The target is a DUF2188 domain-containing protein from Enterobacterales.

Target sequence: MFNENFLPPDPDNPGWVIAWGVVKSEKWDLAGVYGNQEDANAKAEEMGDDYQVHFGSHKLGTKDFIWND

Starting nanobody, numbered sequentially along the chain: QVQLQESGGGLVQAGESLRLSCAASGGTSSLKTLGWFRQAPGKEREFVASIFKSDGSTYAMDFVKGRFTISRDNSKNTLYLQMNSLKPEDTAVYYCAAARRGLLTESAEPFDYWGQGTQVTVSS

A model of the two together, with the target as the first chain:
Amino acid sequence: MFNENFLPPDPDNPGWVIAWGVVKSEKWDLAGVYGNQEDANAKAEEMGDDYQVHFGSHKLGTKDFIWND
Amino acid sequence: QVQLQESGGGLVQAGESLRLSCAASGGTSSLKTLGWFRQAPGKEREFVASIFKSDGSTYAMDFVKGRFTISRDNSKNTLYLQMNSLKPEDTAVYYCAAARRGLLTESAEPFDYWGQGTQVTVSS
Repeated sequence: MFNENFLPPDPDNPGWVIAWGVVKSEKWDLAGVYGNQEDANAKAEEMGDDYQVHFGSHKLGTKDFIWND
Repeated sequence: QVQLQESGGGLVQAGESLRLSCAASGGTSSLKTLGWFRQAPGKEREFVASIFKSDGSTYAMDFVKGRFTISRDNSKNTLYLQMNSLKPEDTAVYYCAAARRGLLTESAEPFDYWGQGTQVTVSS
């Protein structure tokens, strides 16, 4: 679903990639993962005020996302 | 140094309610995600519900949706699980968990801190 195949591998977690994630915390949703903040910000604006951009790690083939920012 | 301690478990009849509490102490300002897991005999630990400290957003699994409500009391560093309409299949040890990271996952592995668990037994 996501264009995740070109994102840099997370060196600490095999099968995860480093990404900017577009996240809704209420009822959970991951709307996209991106290699740069500008693309994530554009997606968040498209999705609306319920979505926030976080820098984190995404598990390939899933909708899982973890952030520390 | 975060420590979590559950309470409120016990033996109840099907259809009754219980409220579980989880008292948090230590460096709790570092926590972003709080949650409840449960483990029934012979089964793996499973995610029940979580809440984000930043905005109070919650998520709960379909098997408890409408019956269980996760909440917290900011002033007391306490996480709650209100369990209504209890069924025998809700019988499990219930665990409080916390993480320093924002977690959009049902997996247990990213949770940094765990309580010792409280037993809930629901008889028919």

Every structure and outcome here comes from computation, not from measurement.

What does G102W do in the binder's CDR3, where glycine makes a backbone-to-backbone hydrogen bond with target W67?

Result: The mutant ranks better and becomes the parent sequence, the baseline for further mutation and comparison. W102 keeps that bond, rests against target W67 and N68, and hydrogen-bonds to D69. Elsewhere, bonds to target N68, K59 and W16 appear and some packing is lost. Replacing flexible glycine may steady the loop while adding contact.

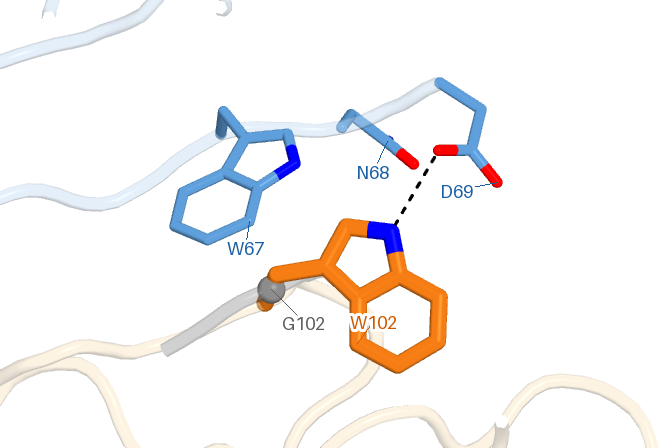
G102W beside target W67, N68 and D69, with the old side chain gray, the new one orange and target residues blue. Throughout, dashed lines are the polar contacts of just the one model drawn; a bond that most other predictions lack is treated as absent in the text.

What about S57R+T105D, when binder S57 in CDR2 touches target S25, and T105 in CDR3 touches and hydrogen-bonds to target D64?

Result: It ranks far worse, and the binder cannot be placed reliably. Repulsion between the new aspartate and target D64 is plausible, but either mutation could be responsible.

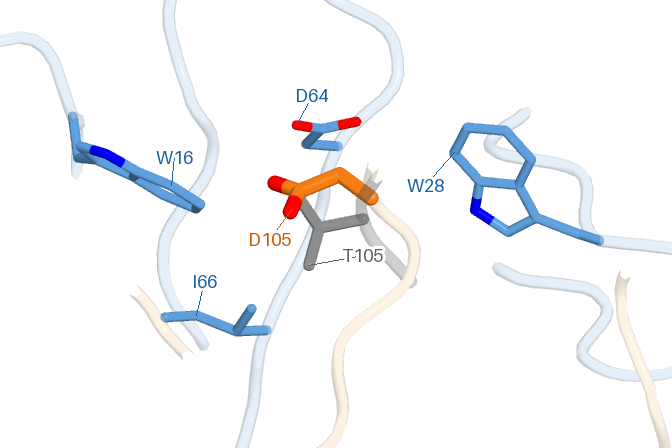
T105D laid onto the parent's pose, with target W16, W28, D64 and I66.

How does Y59A+L104P fare, given that both original residues lean on target W28 and binder L104 pairs its backbone with target F65?

Result: The pair comes out far behind in the prediction, with no dependable model of the complex. Proline lacks a backbone NH and could disrupt the pairing, while alanine removes an aromatic contact.

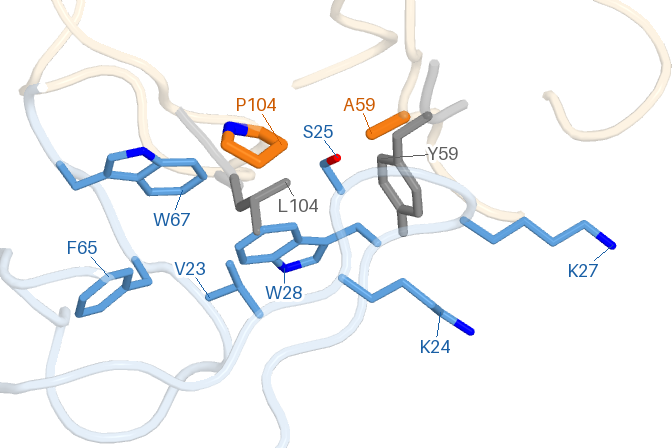
Y59A+L104P with target V23, K24, S25, K27, W28, F65 and W67.

And L104Y alone, replacing the leucine that meets target W28 and the F65 backbone?

Result: Tyrosine ranks worse. Both interactions survive, so the contacts do not explain the drop, though a rigid ring may fit poorly here.

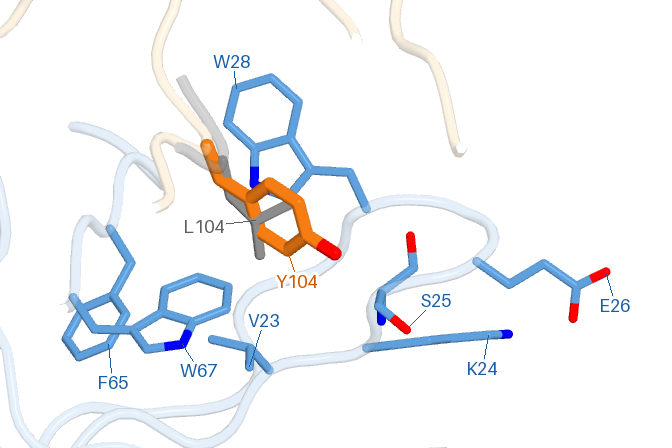
L104Y among target residues including V23, W28, F65 and W67.

What follows from L103V+E109Q in CDR3, where L103 lies against target I66 and E109 hydrogen-bonds to target W16?

Result: This mutant comes out behind in the prediction. Both contacts persist, Q109 adds a bond to target N13, and binder S50 reaches target W28. Nothing in those contacts accounts for the loss.

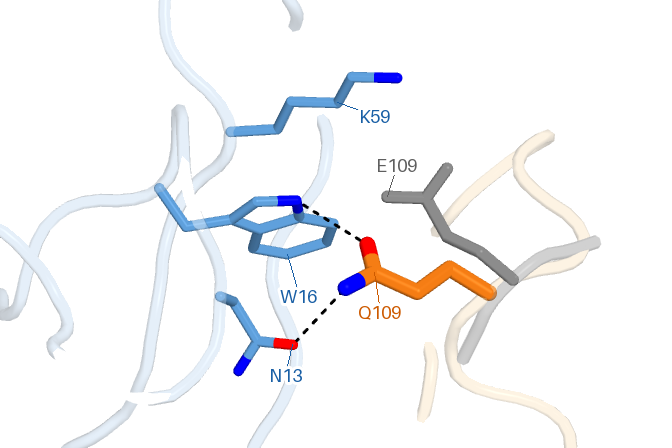
E109Q with target N13, W16 and K59.

What if E109Y puts a ring in place of the glutamate bonded to target W16?

Result: The ranking hardly moves, and the parent sequence stays. Y109 rests on target W16 and bonds to N13. CDR2 gains contacts with target E26 and K27, perhaps offset as binder S107 and P110 lose target K59 and W16, respectively.

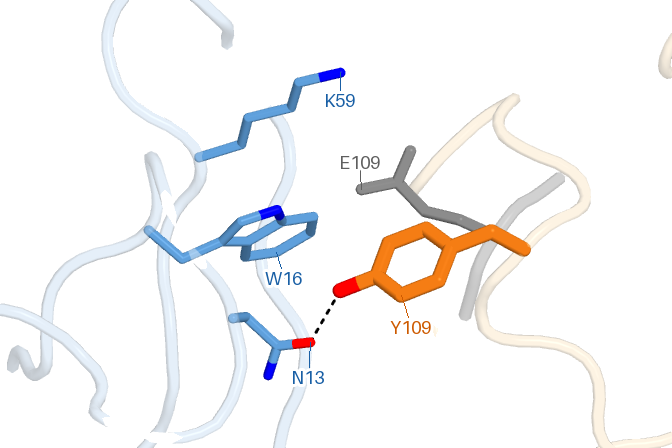
E109Y with target N13, W16 and K59.

How does W102Y+L104M compare, with binder W102 lying along target W67, N68 and D69, and L104 meeting target W28 and the F65 backbone?

Result: It ranks better, and both mutations join the parent sequence. Y102 keeps the tryptophan's interactions and adds packing against target D69. M104 nestles among target V23, W28, L30, F65 and W67, suggesting that a flexible chain suits this hydrophobic pocket, though neither mutation is tested alone. Binder T58 gains backbone bonds to target E26 and K27, while contacts with target K59 and W16 lapse.

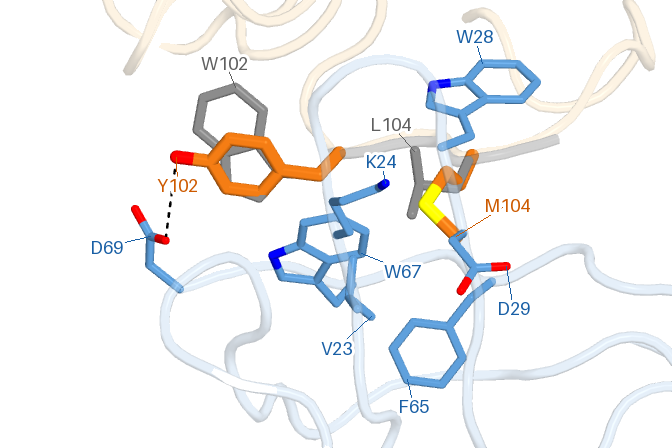
W102Y+L104M with target V23, K24, W28, D29, F65, W67 and D69.

What happens with S57F+T105F, where the serine touches target S25 and E26, and the threonine bonds to target D64 and touches I66?

Result: The mutant ranks far worse and yields no trustworthy binding arrangement. One or both sites may lack room for a large nonpolar ring.

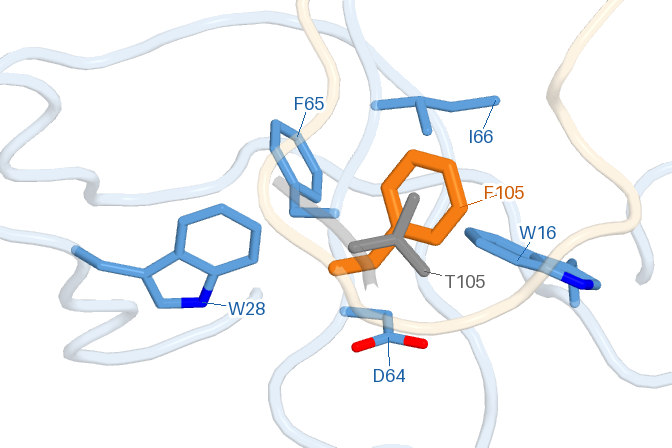
T105F with target W16, W28, D64, F65 and I66.

Where does M104L+T105I land, changing the pocket methionine and the threonine bonded to target D64?

Result: Far behind the parent sequence in the prediction. L104 keeps its backbone bond but packs against only target V23 and W28. I105 still touches target D64 but has no hydroxyl to bond with it. Both losses may contribute.

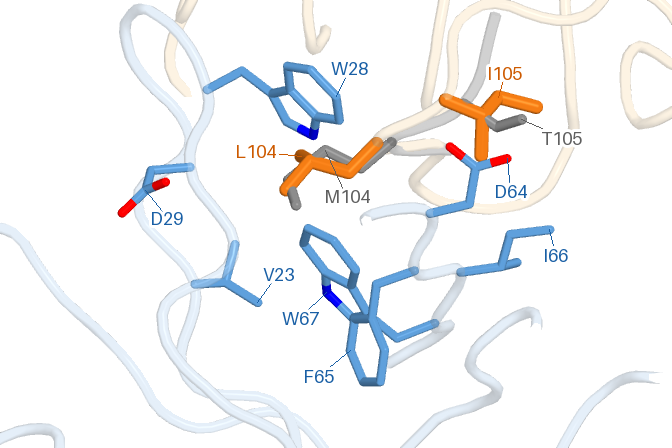
M104L+T105I with target V23, W28, D29, D64, F65, I66 and W67.

What is the effect of R101K, at a CDR3 arginine resting on target I66 and N68?

Result: It ranks about the same and is not kept. Lysine retains only target N68, so this residue's contact with I66 seems dispensable.

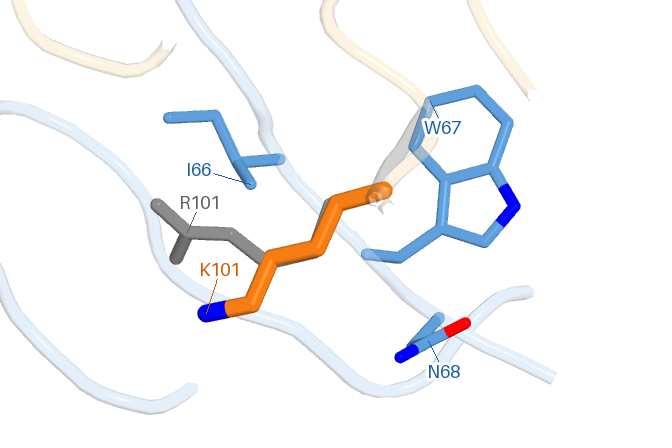
R101K with target I66, W67 and N68.

How about G56A, at a CDR2 glycine that just grazes target E26?

Result: The two designs rank about level, and glycine stays. Alanine is just as peripheral, and binder M104 loses its packing against target F65 at no apparent cost.

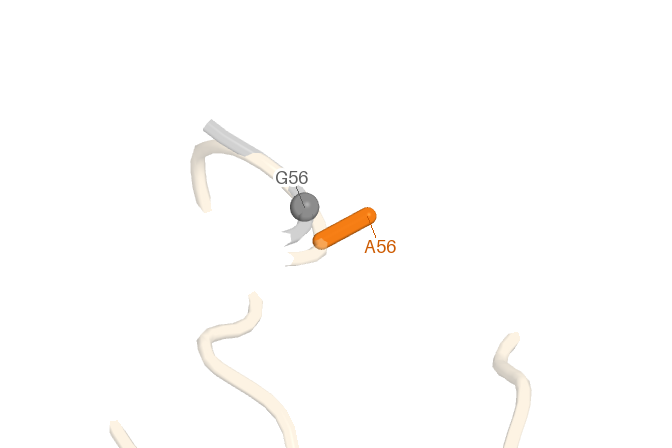
G56A, with no target residue near enough to draw.

What does T58S+M104Q do, when the threonine's backbone bonds to target E26 and K27 and the methionine fills the pocket beside target W28?

Result: The prediction is roughly a tie, leaving the parent sequence unchanged. The backbone bonds hold. Q104 touches target S25, W28 and W67 and hydrogen-bonds to S25 and the K24 backbone, while binder E106 loses target W28. Polar bonds from another flexible chain may make up for lost hydrophobic contact.

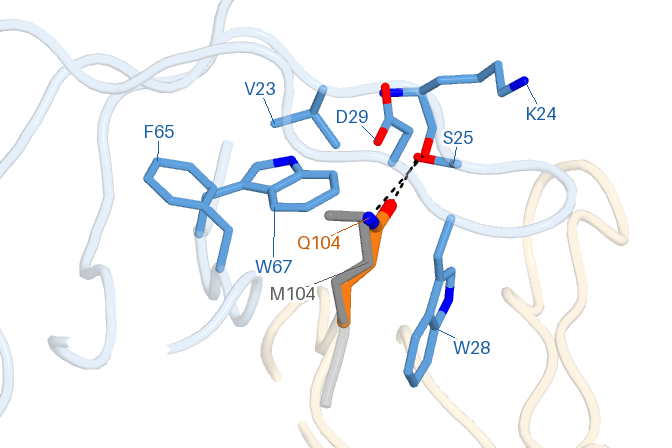
M104Q with target V23, K24, S25, W28, D29, F65 and W67.

And T58S+S107D, changing that same backbone-bonded threonine and a CDR3 serine on the fringe of target K59 and D64?

Result: This pair comes out ahead in the prediction and is carried forward. S58 preserves the backbone bonds, and D107 forms a salt bridge with target K59 despite the like charge of nearby D64. The bridge is a plausible cause, although S107D is not tested alone.

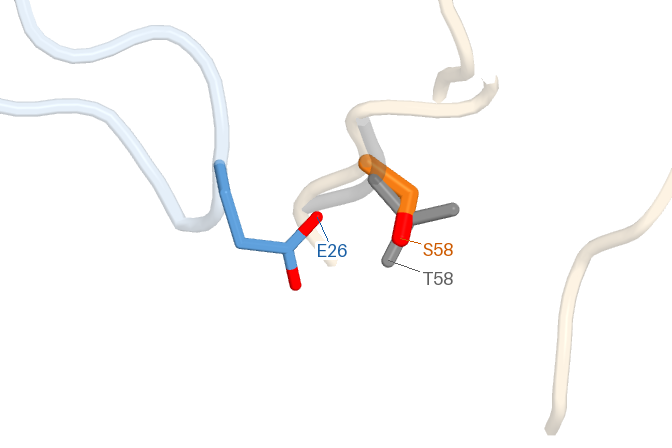
T58S with target E26.

What comes of Y102G+M104L, restoring the starting residues where tyrosine meets target W67 and D69 and methionine meets target V23, W28 and W67?

Result: The reversal ranks far worse. G102 keeps only its backbone bond, and binder K32 loses its bond to target N68. L104 contacts the pocket broadly, which hints that glycine is the costlier change without proving it.

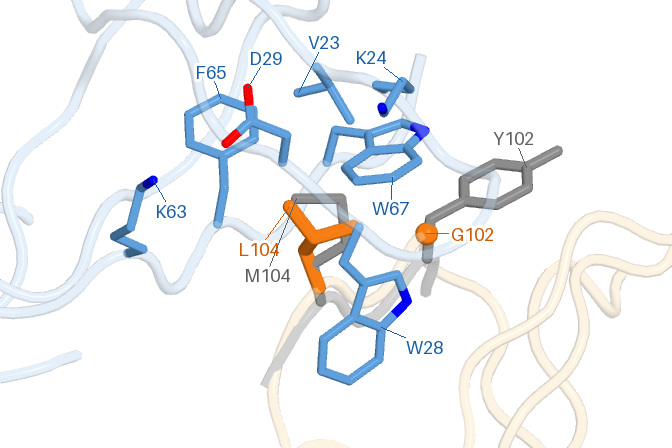
Y102G+M104L with target V23, K24, W28, D29, K63, F65 and W67.

How does Y102H fare, replacing the ring that touches target W67 and bonds to D69?

Result: Histidine ranks about even and is not adopted. It keeps the packing and backbone bond with target W67 and adds another hydrogen bond there, but loses D69, which appears to be optional.

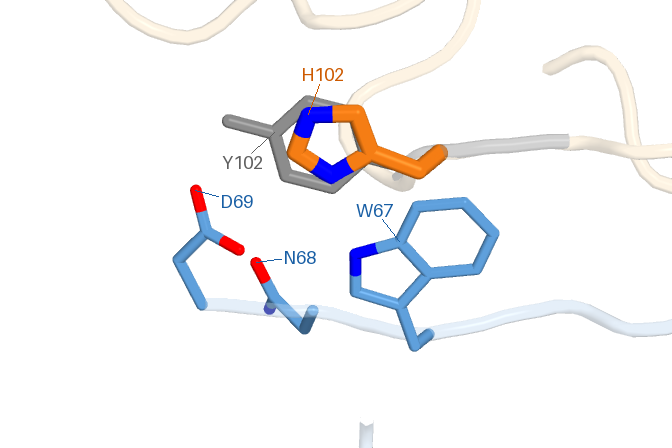
Y102H with target W67, N68 and D69.

What if T105K brings a positive charge to the site where threonine bonds to target D64 and touches I66?

Result: Lysine ranks far worse. It forms a salt bridge with target D64 and touches W16, but sits near target K59, whose bridge to binder D107 disappears. The long, charged chain probably upsets more than it adds.

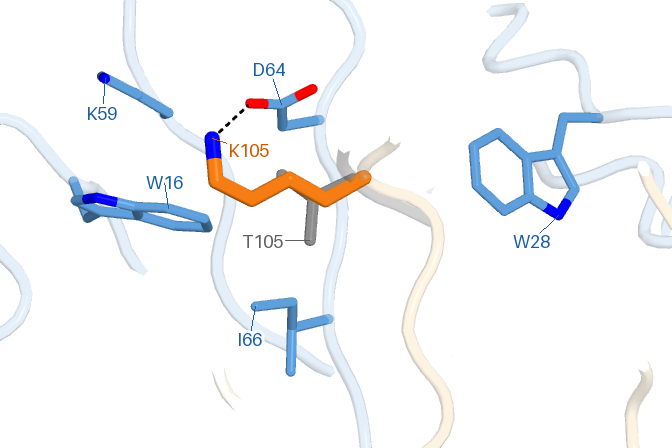
T105K with target W16, W28, K59, D64 and I66.

What about Y102S, putting a small side chain where the ring meets target W67 and D69?

Result: There is little change in rank, and tyrosine remains. Serine still touches target W67 and bonds to its backbone, while binder M104 shifts from target W67 toward D29 and L30. A ring seems unnecessary here.

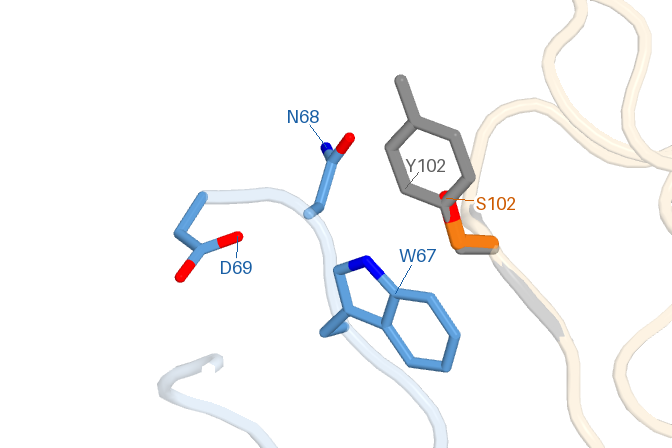
Y102S with target W67, N68 and D69.

How does R100K+M104F compare, when the CDR3 arginine only brushes target N68 and the methionine sits among target V23, W28 and W67?

Result: The prediction puts it far behind. K100 stays marginal. F104 keeps its backbone bond but packs against only target W28 and D29. Binder F47 loses target W28, and S58 loses its backbone bonds. The ring may push the surfaces apart, though R100K cannot be excluded.

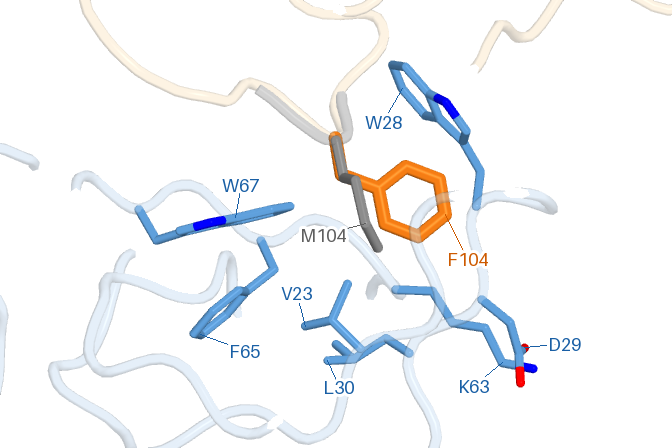
M104F with target V23, W28, D29, L30, K63, F65 and W67.

What happens with T105I+D107T, at the binder residues that hydrogen-bond to target D64 and form the salt bridge with target K59?

Result: This mutant ranks worse. I105 touches target W16 and D64 without a hydrogen bond, and T107 makes no lasting contact. Either missing polar interaction could explain the decline.

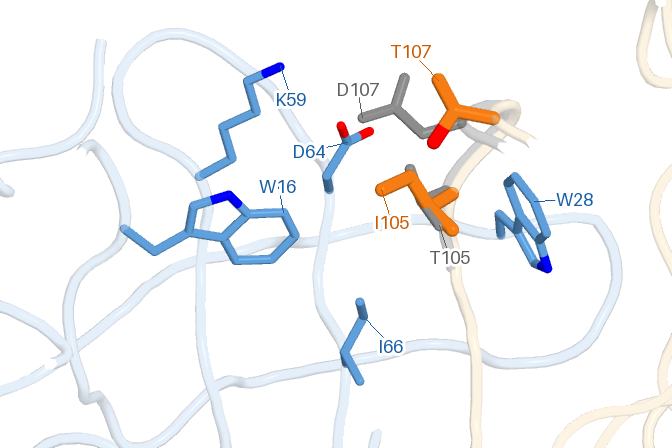
T105I+D107T with target W16, W28, K59, D64 and I66.

The best design overall is T58S+G102Y+L104M+S107D. It ranks far better than the starting nanobody, and its interface is predicted with confidence.

Final sequence: QVQLQESGGGLVQAGESLRLSCAASGGTSSLKTLGWFRQAPGKEREFVASIFKSDGSSYAMDFVKGRFTISRDNSKNTLYLQMNSLKPEDTAVYYCAAARRYLMTEDAEPFDYWGQGTQVTVSS

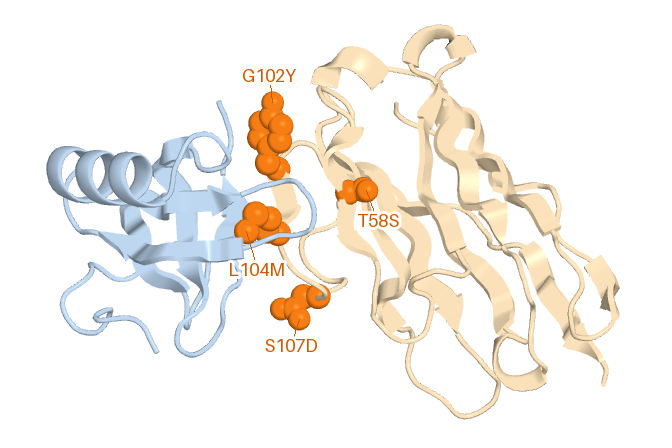
The final complex, with the target pale blue, the binder pale orange and the side chains of T58S+G102Y+L104M+S107D as orange spheres.

What does this target want from a binder?

The predictions favor a CDR3 whose backbone pairs with target W67 and F65 through binder positions 102 and 104. Position 102 seems to need a side chain touching target W67, with tyrosine, histidine and serine about equal. Position 104 favors a flexible, unbranched chain: methionine, or apparently glutamine. Threonine at 105 supplies a compact hydrogen-bond partner for target D64, and aspartate at 107 can pair with target K59. Around this core, binder F47, Y59 and E106 contact target W28, L103 meets target I66, and the backbone at 58 bonds to target E26 and K27.

The predictions disfavor glycine at 102, rings at 104 and lysine at 105. Every mutant that replaces binder T105 ranks worse or far worse, although most carry another mutation as well.